# Minibinder mutations against a Mycobacteroides thioesterase

Target, a thioesterase from Mycobacteroides: MIADTSTAPNPSNLTEFVNNIVALSVPLIHRMGVTALDVVPGRATSMIPLEGNTNHIGTLYAGALFTLAESVGGALAIGTFDMTQYYPIVKGFSIAYRNPAVSDVRVEARIDAQKAAEVMAIADETGKADFDIECELLDSAGVVVANSYGKYQLRRHGT

Starting binder: SYMDLAKKYKKEDPVDSILLMAFFLKKAKKAEAKAAASGEGEISEEEMEALMKEAYKEAKEIQKKNQ

Computed backbone of the complex, before any changes:
Amino acid sequence: MIADTSTAPNPSNLTEFVNNIVALSVPLIHRMGVTALDVVPGRATSMIPLEGNTNHIGTLYAGALFTLAESVGGALAIGTFDMTQYYPIVKGFSIAYRNPAVSDVRVEARIDAQKAAEVMAIADETGKADFDIECELLDSAGVVVANSYGKYQLRRHGT
Amino acid sequence: SYMDLAKKYKKEDPVDSILLMAFFLKKAKKAEAKAAASGEGEISEEEMEALMKEAYKEAKEIQKKNQ
């Protein structure tokens, strides 16, 4: 259910690293059980459990789905960009609910290597660069329960 | 543990926790590569705590620049 919050034995594992950051930085999201399942440069997958996140009729609460969708963009940014040089800003975020979620839900966010390099180059040159991430949130049967659009900005520290 | 130390920093003398963990990751990767190259065992919890202390100092310096 909730990711192991004990001391991690492998500090350089990027997926464990993201989960540790969430537990430290945003305890509410951690308590909801939002968990990064796989994080590599350019791709992040996260999930949220149904248990503990239901609405009044037993499906996944819309705010919990929003939280999952918004948080996977953070996981993608942490896994793709060097957070000692950059930090991400969320400029805007929208979500459209398509189907009721009656299971755990997962989501994958991607940015291709060429786009990531372009974003970094612009941020290096001007101090900031915008990028957009689209996601589909999927139930356990692979049904799309929501679509999200995140508008982000990568900024260099000190600008 | 090193995570307990990170929680203490966040609580007592607040630091940008993402920035802190980013510096820690860089240091941990370097230490792991060094240990692998020399054939020594895994990095101890004590060494991880030392790396977290170093990461804290660097994170505070960058945080000041963002002000």

All structures and binding changes described here were computed by a model rather than measured.

## The middle of helix 2

Round 1 made L25Y in the binder, where leucine had rested against target S12 and F17. Once the tyrosine was in the sequence, predicted affinity was higher, and this design became the template. The ring kept both contacts, added target P11 and L14, and hydrogen bonded to the S12 backbone. The larger side chain probably covered more of this mostly nonpolar patch.

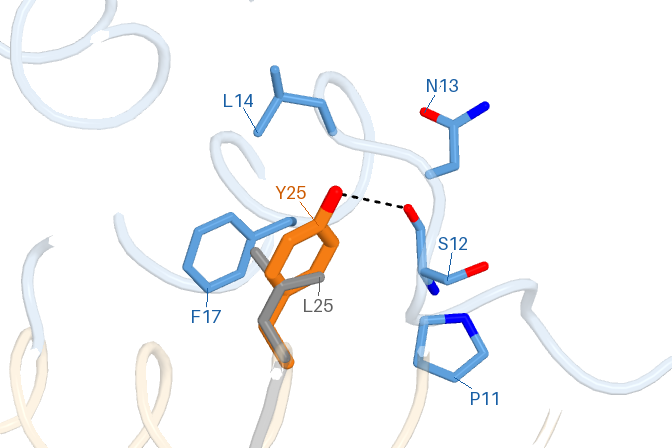
L25Y beside target P11, S12, N13, L14 and F17, with the old side chain gray, the new one orange and target residues blue. Each close-up shows one of several predicted models, with close polar atoms joined by dashes; the text follows the consensus of the predictions, so the two can differ.

Round 2 tried Y25V, replacing the ring that spanned target P11, S12, L14 and F17. With valine installed, the design was an inferior binder in the model, and tyrosine stayed. Valine reached only target P11 and F17 and made no hydrogen bond, suggesting that hydrophobicity without reach was not enough.

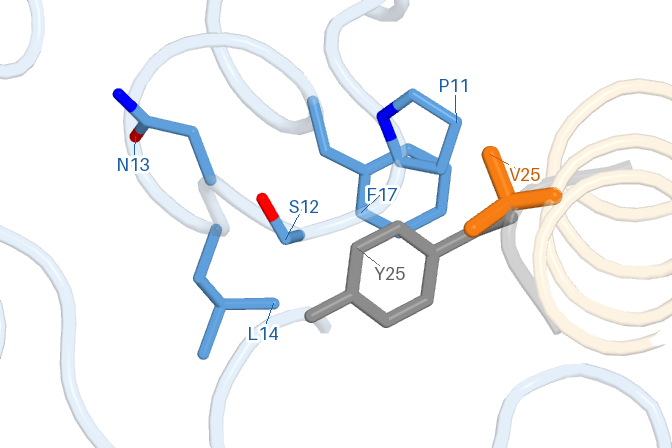
Y25V beside target P11, S12, N13, L14 and F17.

Round 3 made A22G, removing a methyl group that lay against target M83. Under this mutation, predicted binding was better, and it joined the template. Glycine only grazed target F17, M83 and T84, while contacts elsewhere were both gained and lost. The helix may have settled more comfortably without a side chain here, though the contacts gave no clear explanation.

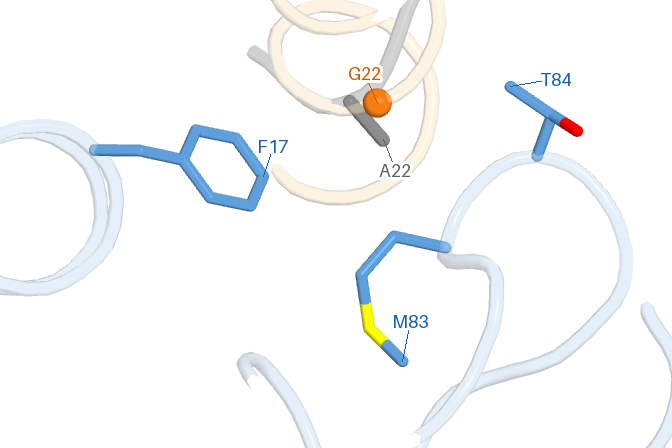
A22G with target F17, M83 and T84.

## Around target P11 and the interface edges

Round 4 tried F24Y at a binder ring that touched target P11. The modelled complex was much looser than with the template, and the mutation was dropped. Tyrosine met target N10 instead, while binder A28 lost target P11 and binder Y25 and K29 lost their packing against target S12. Accommodating the hydroxyl may have displaced this target loop.

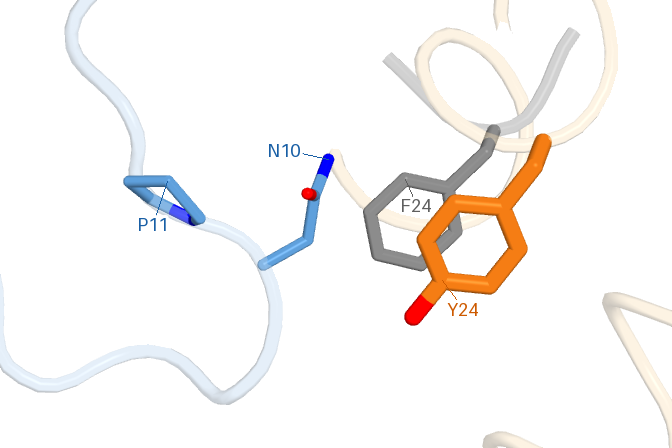
F24Y with target N10 and P11.

Round 5 tested E32A, where the binder's glutamate had touched and hydrogen bonded to target S12. Predicted recognition of the target continued essentially unaltered, and the template was kept. Alanine hardly reached the serine, so the bond was probably worth little, as is common where water competes for polar groups.

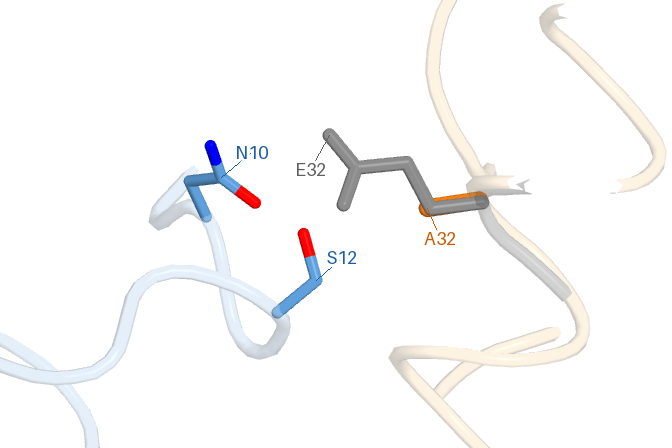
E32A with target N10 and S12.

Round 6 made D13E in helix 1, at an aspartate with no lasting target contact. What we saw was looser predicted binding, so aspartate stayed. Glutamate found no steady partner either, and the contacts did not explain the loss.

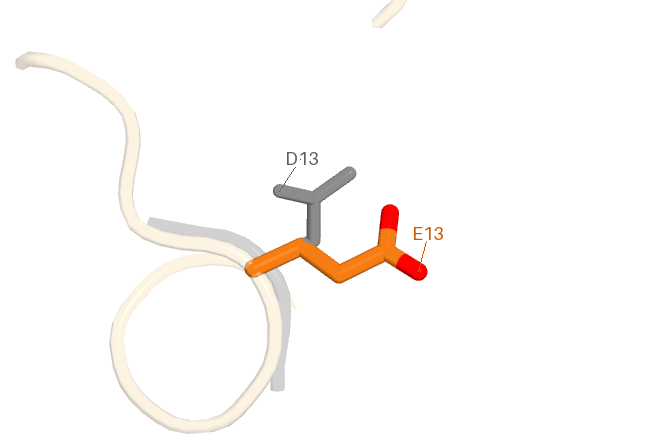
D13E, with no target residue close enough to be drawn.

Round 7 combined P14G+E32A+E61K. Binder P14, in a loop, and E61, in helix 3, had no persistent target contacts, while E32 bonded to target S12. Once all three mutations were present, computed affinity was higher, and they were carried forward. G14 and K61 remained off the interface, A32 skimmed target S12, and binder S17 gained packing against target S25. Since E32A alone had been neutral, the benefit probably involved one or both of the others, but neither was isolated.

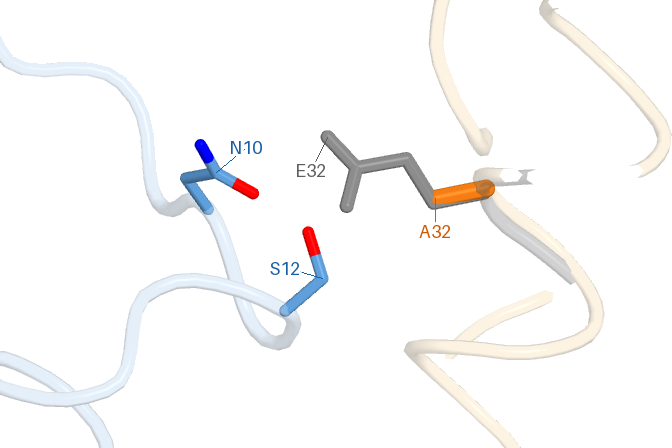
E32A with target N10 and S12.

## The target helix and neighboring surfaces

Round 8 tried K7L+D16L+S17D. Binder K7 had leaned on target L24, D16 had brushed target H157, and S17 had touched target L24 and S25, hydrogen bonding to the latter. With these installed, the design was predicted to be a far inferior binder and was set aside. The new residues kept the same contacts, although binder Y2 lost a hydrogen bond to target E16 and binder K29 lost target S12. Partly burying a charge at position 17 could have been costly, but no single mutation could be blamed.

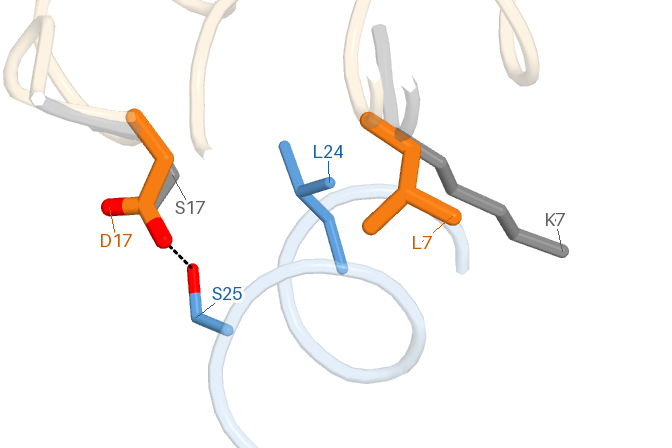
S17D and K7L with target L24 and S25.

Round 9 made M3H+M21F+Y25L. Binder M3 had contacted target N20, M21 had lain on target I21 and L24, and Y25 had covered target S12, L14 and F17. Under these mutations, modelled binding was much worse, and the template stood. H3 made only glancing contacts, F21 added target F17, and L25 lost target S12. Giving up tyrosine plausibly contributed, given round 1, although the effects were not separated.

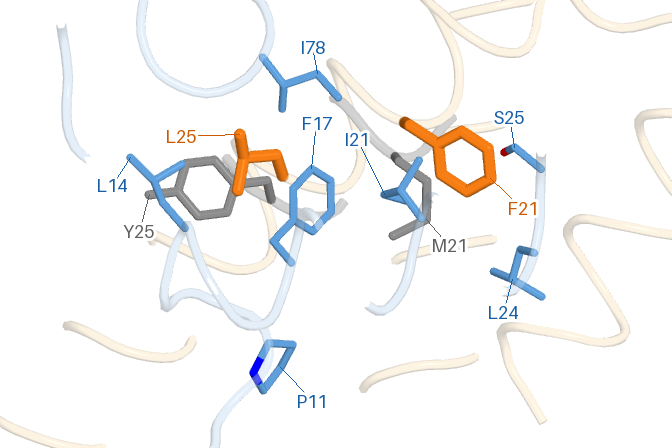
Y25L and M21F with target P11, L14, F17, I21, L24, S25 and I78.

Round 10 tested I18L, where the binder's isoleucine nestled against target M83, Y87 and H157. The complex was predicted to be far looser than with the template, so isoleucine was retained. Leucine left all three partners for target I21 and I78. Because the two side chains are isomers, the site appeared sensitive to branching and shape.

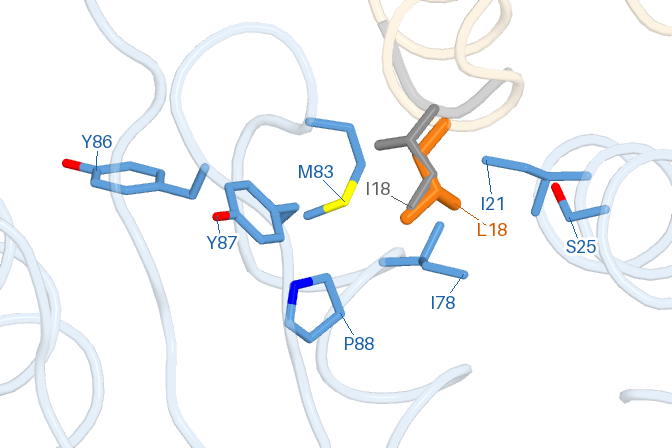
I18L among target I21, I78, M83 and Y87.

Round 11 applied F24Y to the current template, in which phenylalanine still touched target P11. Computed recognition deteriorated, and the mutation was not kept. This time tyrosine held no stable target contact. Both tests lost the proline contact, suggesting that a purely nonpolar ring suited it better.

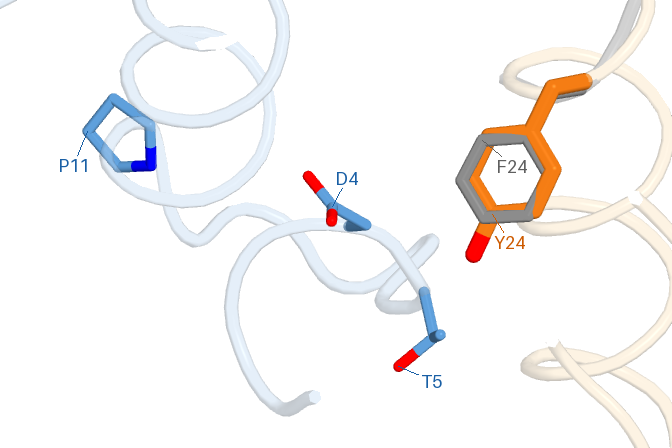
F24Y with target D4, T5 and P11.

## Around target T84 and along helix 2

Round 12 combined G22I+A32T+N66L. Binder G22 had grazed target F17, M83 and T84, A32 had skimmed target S12, and N66 had touched target G158. What we saw was far looser predicted binding, and the set was discarded. The model could not place the binder reliably, so no new contacts could be read. Crowding by isoleucine at position 22 was one possible cause.

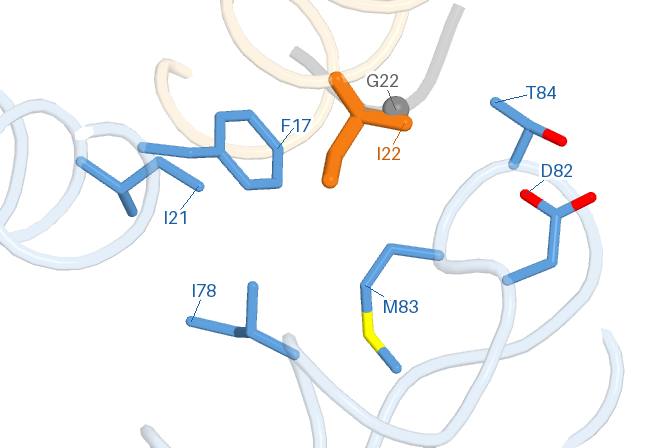
G22I with target F17, I21, I78, D82, M83 and T84.

Round 13 tried L19V+A28S+M48Q. Binder L19 had bridged target T84 and H157, while A28 and M48 both met target P11. Once these were in the sequence, expected affinity was much lower, and none was kept. V19 lost target T84, S28 added target S12, and both S28 and Q48 still touched the proline. Shorter reach at position 19 or more polar surroundings for the proline might have been responsible.

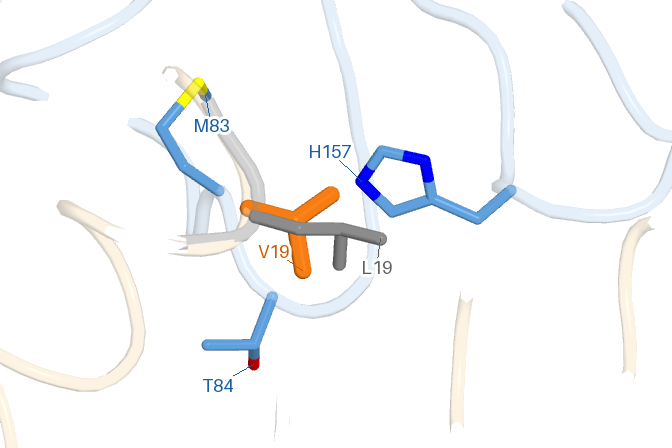
L19V with target M83, T84 and H157.

Round 14 made K7F+G22A+K26L. Binder K7 had rested on target L24, G22 had sat lightly by target F17, M83 and T84, and K26 had formed a salt bridge with target D82 and a hydrogen bond to target T84. With the set installed, the model rated the design a far inferior binder, leaving the template unchanged. F7 added target A23, A22 pressed on target M83, and L26 touched target T84 without either polar interaction. Losing the charge pair and undoing round 3 may both have hurt.

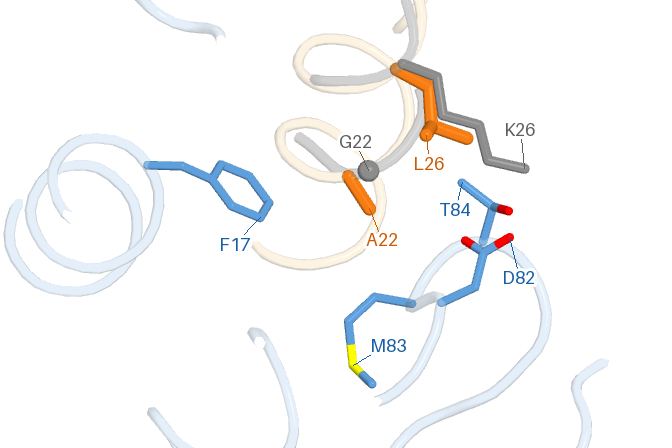
G22A and K26L with target F17, D82, M83 and T84.

Round 15 tested Y25T at the ring covering target S12, L14 and F17. Under this mutation, predicted binding was much worse, and tyrosine remained. Threonine reached only target F17, and binder Y2 lost its hydrogen bonds to target E16 and N20. Like valine, it was probably too short to span the patch.

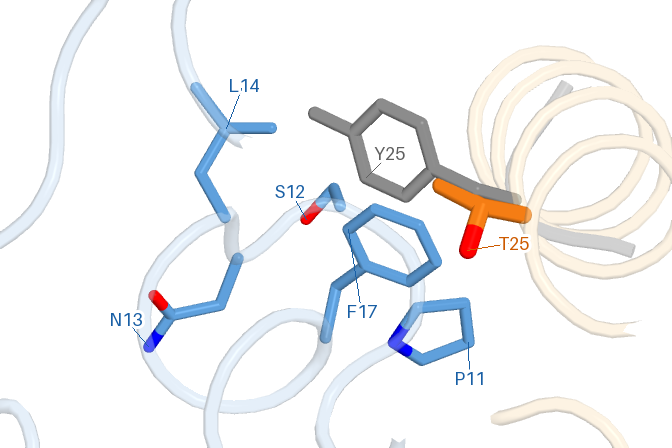
Y25T beside target P11, S12, N13, L14 and F17.

## The polar rim and outer loop

Round 16 combined K10Q+K26R+A32E. Binder K10 had touched target L24 and bonded to its backbone, K26 had engaged target D82 and T84, and A32 had scarcely met target S12. The modelled complex was looser than with the template, and the set was dropped. Q10 preserved its contacts and E32 regained the bond to target S12, but R26 lost the salt bridge and hydrogen bond. That loss was a plausible cause, though not tested alone.

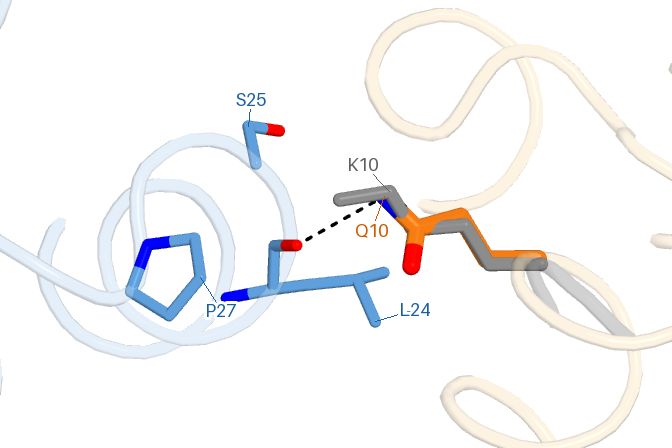
K10Q with target L24, S25 and P27.

Round 17 tried E42S at a binder loop residue with no regular target contact. Predicted recognition continued about the same, and the template was retained. Serine also stayed off the interface, which probably explained the indifference.

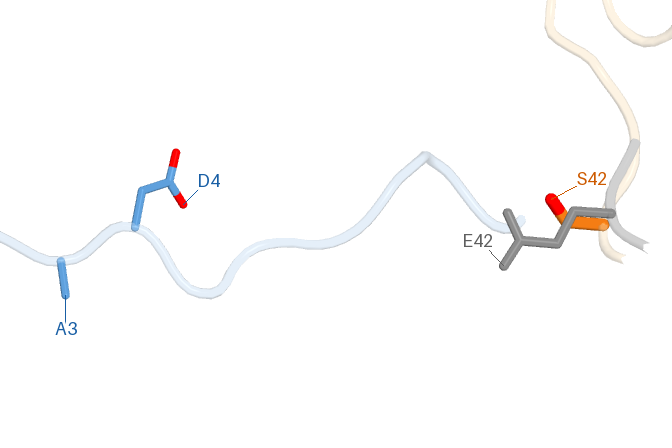
E42S with target A3 and D4.

## The interface as a whole

The best design came from round 7 and carried P14G+A22G+L25Y+E32A+E61K. It was predicted to bind far better than the starting binder, with a confidently modelled interface.

Final binder: SYMDLAKKYKKEDGVDSILLMGFFYKKAKKAAAKAAASGEGEISEEEMEALMKEAYKEAKKIQKKNQ

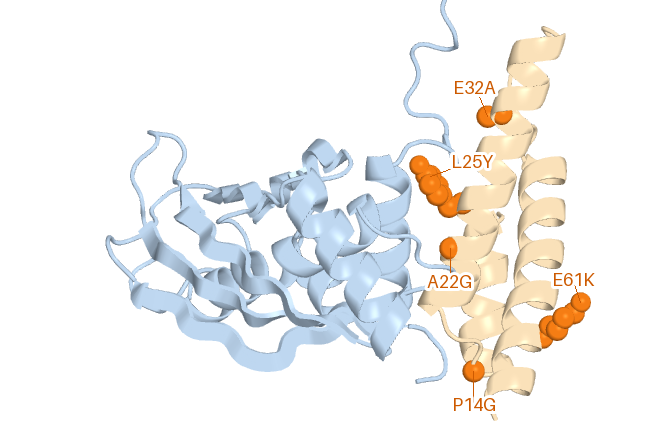
The final complex, with the target pale blue, the binder pale orange and side chains that differ from the start as orange spheres.

The predictions favored an interface carried by binder helix 2. Its preferred residues were a large aromatic tyrosine at 25 over target S12, L14 and F17, isoleucine at 18 against target M83, Y87 and H157, phenylalanine at 24 on target P11, and glycine at 22. Less directly, combined mutations supported lysine at binder position 26 for target D82 and T84, and nonpolar side chains at binder positions 19, 28 and 48. Binder M21 and helix 1 covered target L24, while binder Y2 made hydrogen bonds to target E16 and N20, one or both of which many poorer designs lost.

The predictions disfavored short side chains at binder position 25, leucine at 18, tyrosine at 24, added bulk at 22 and, for unclear reasons, glutamate at 13. Alanine at 32 and serine at 42 were tolerated.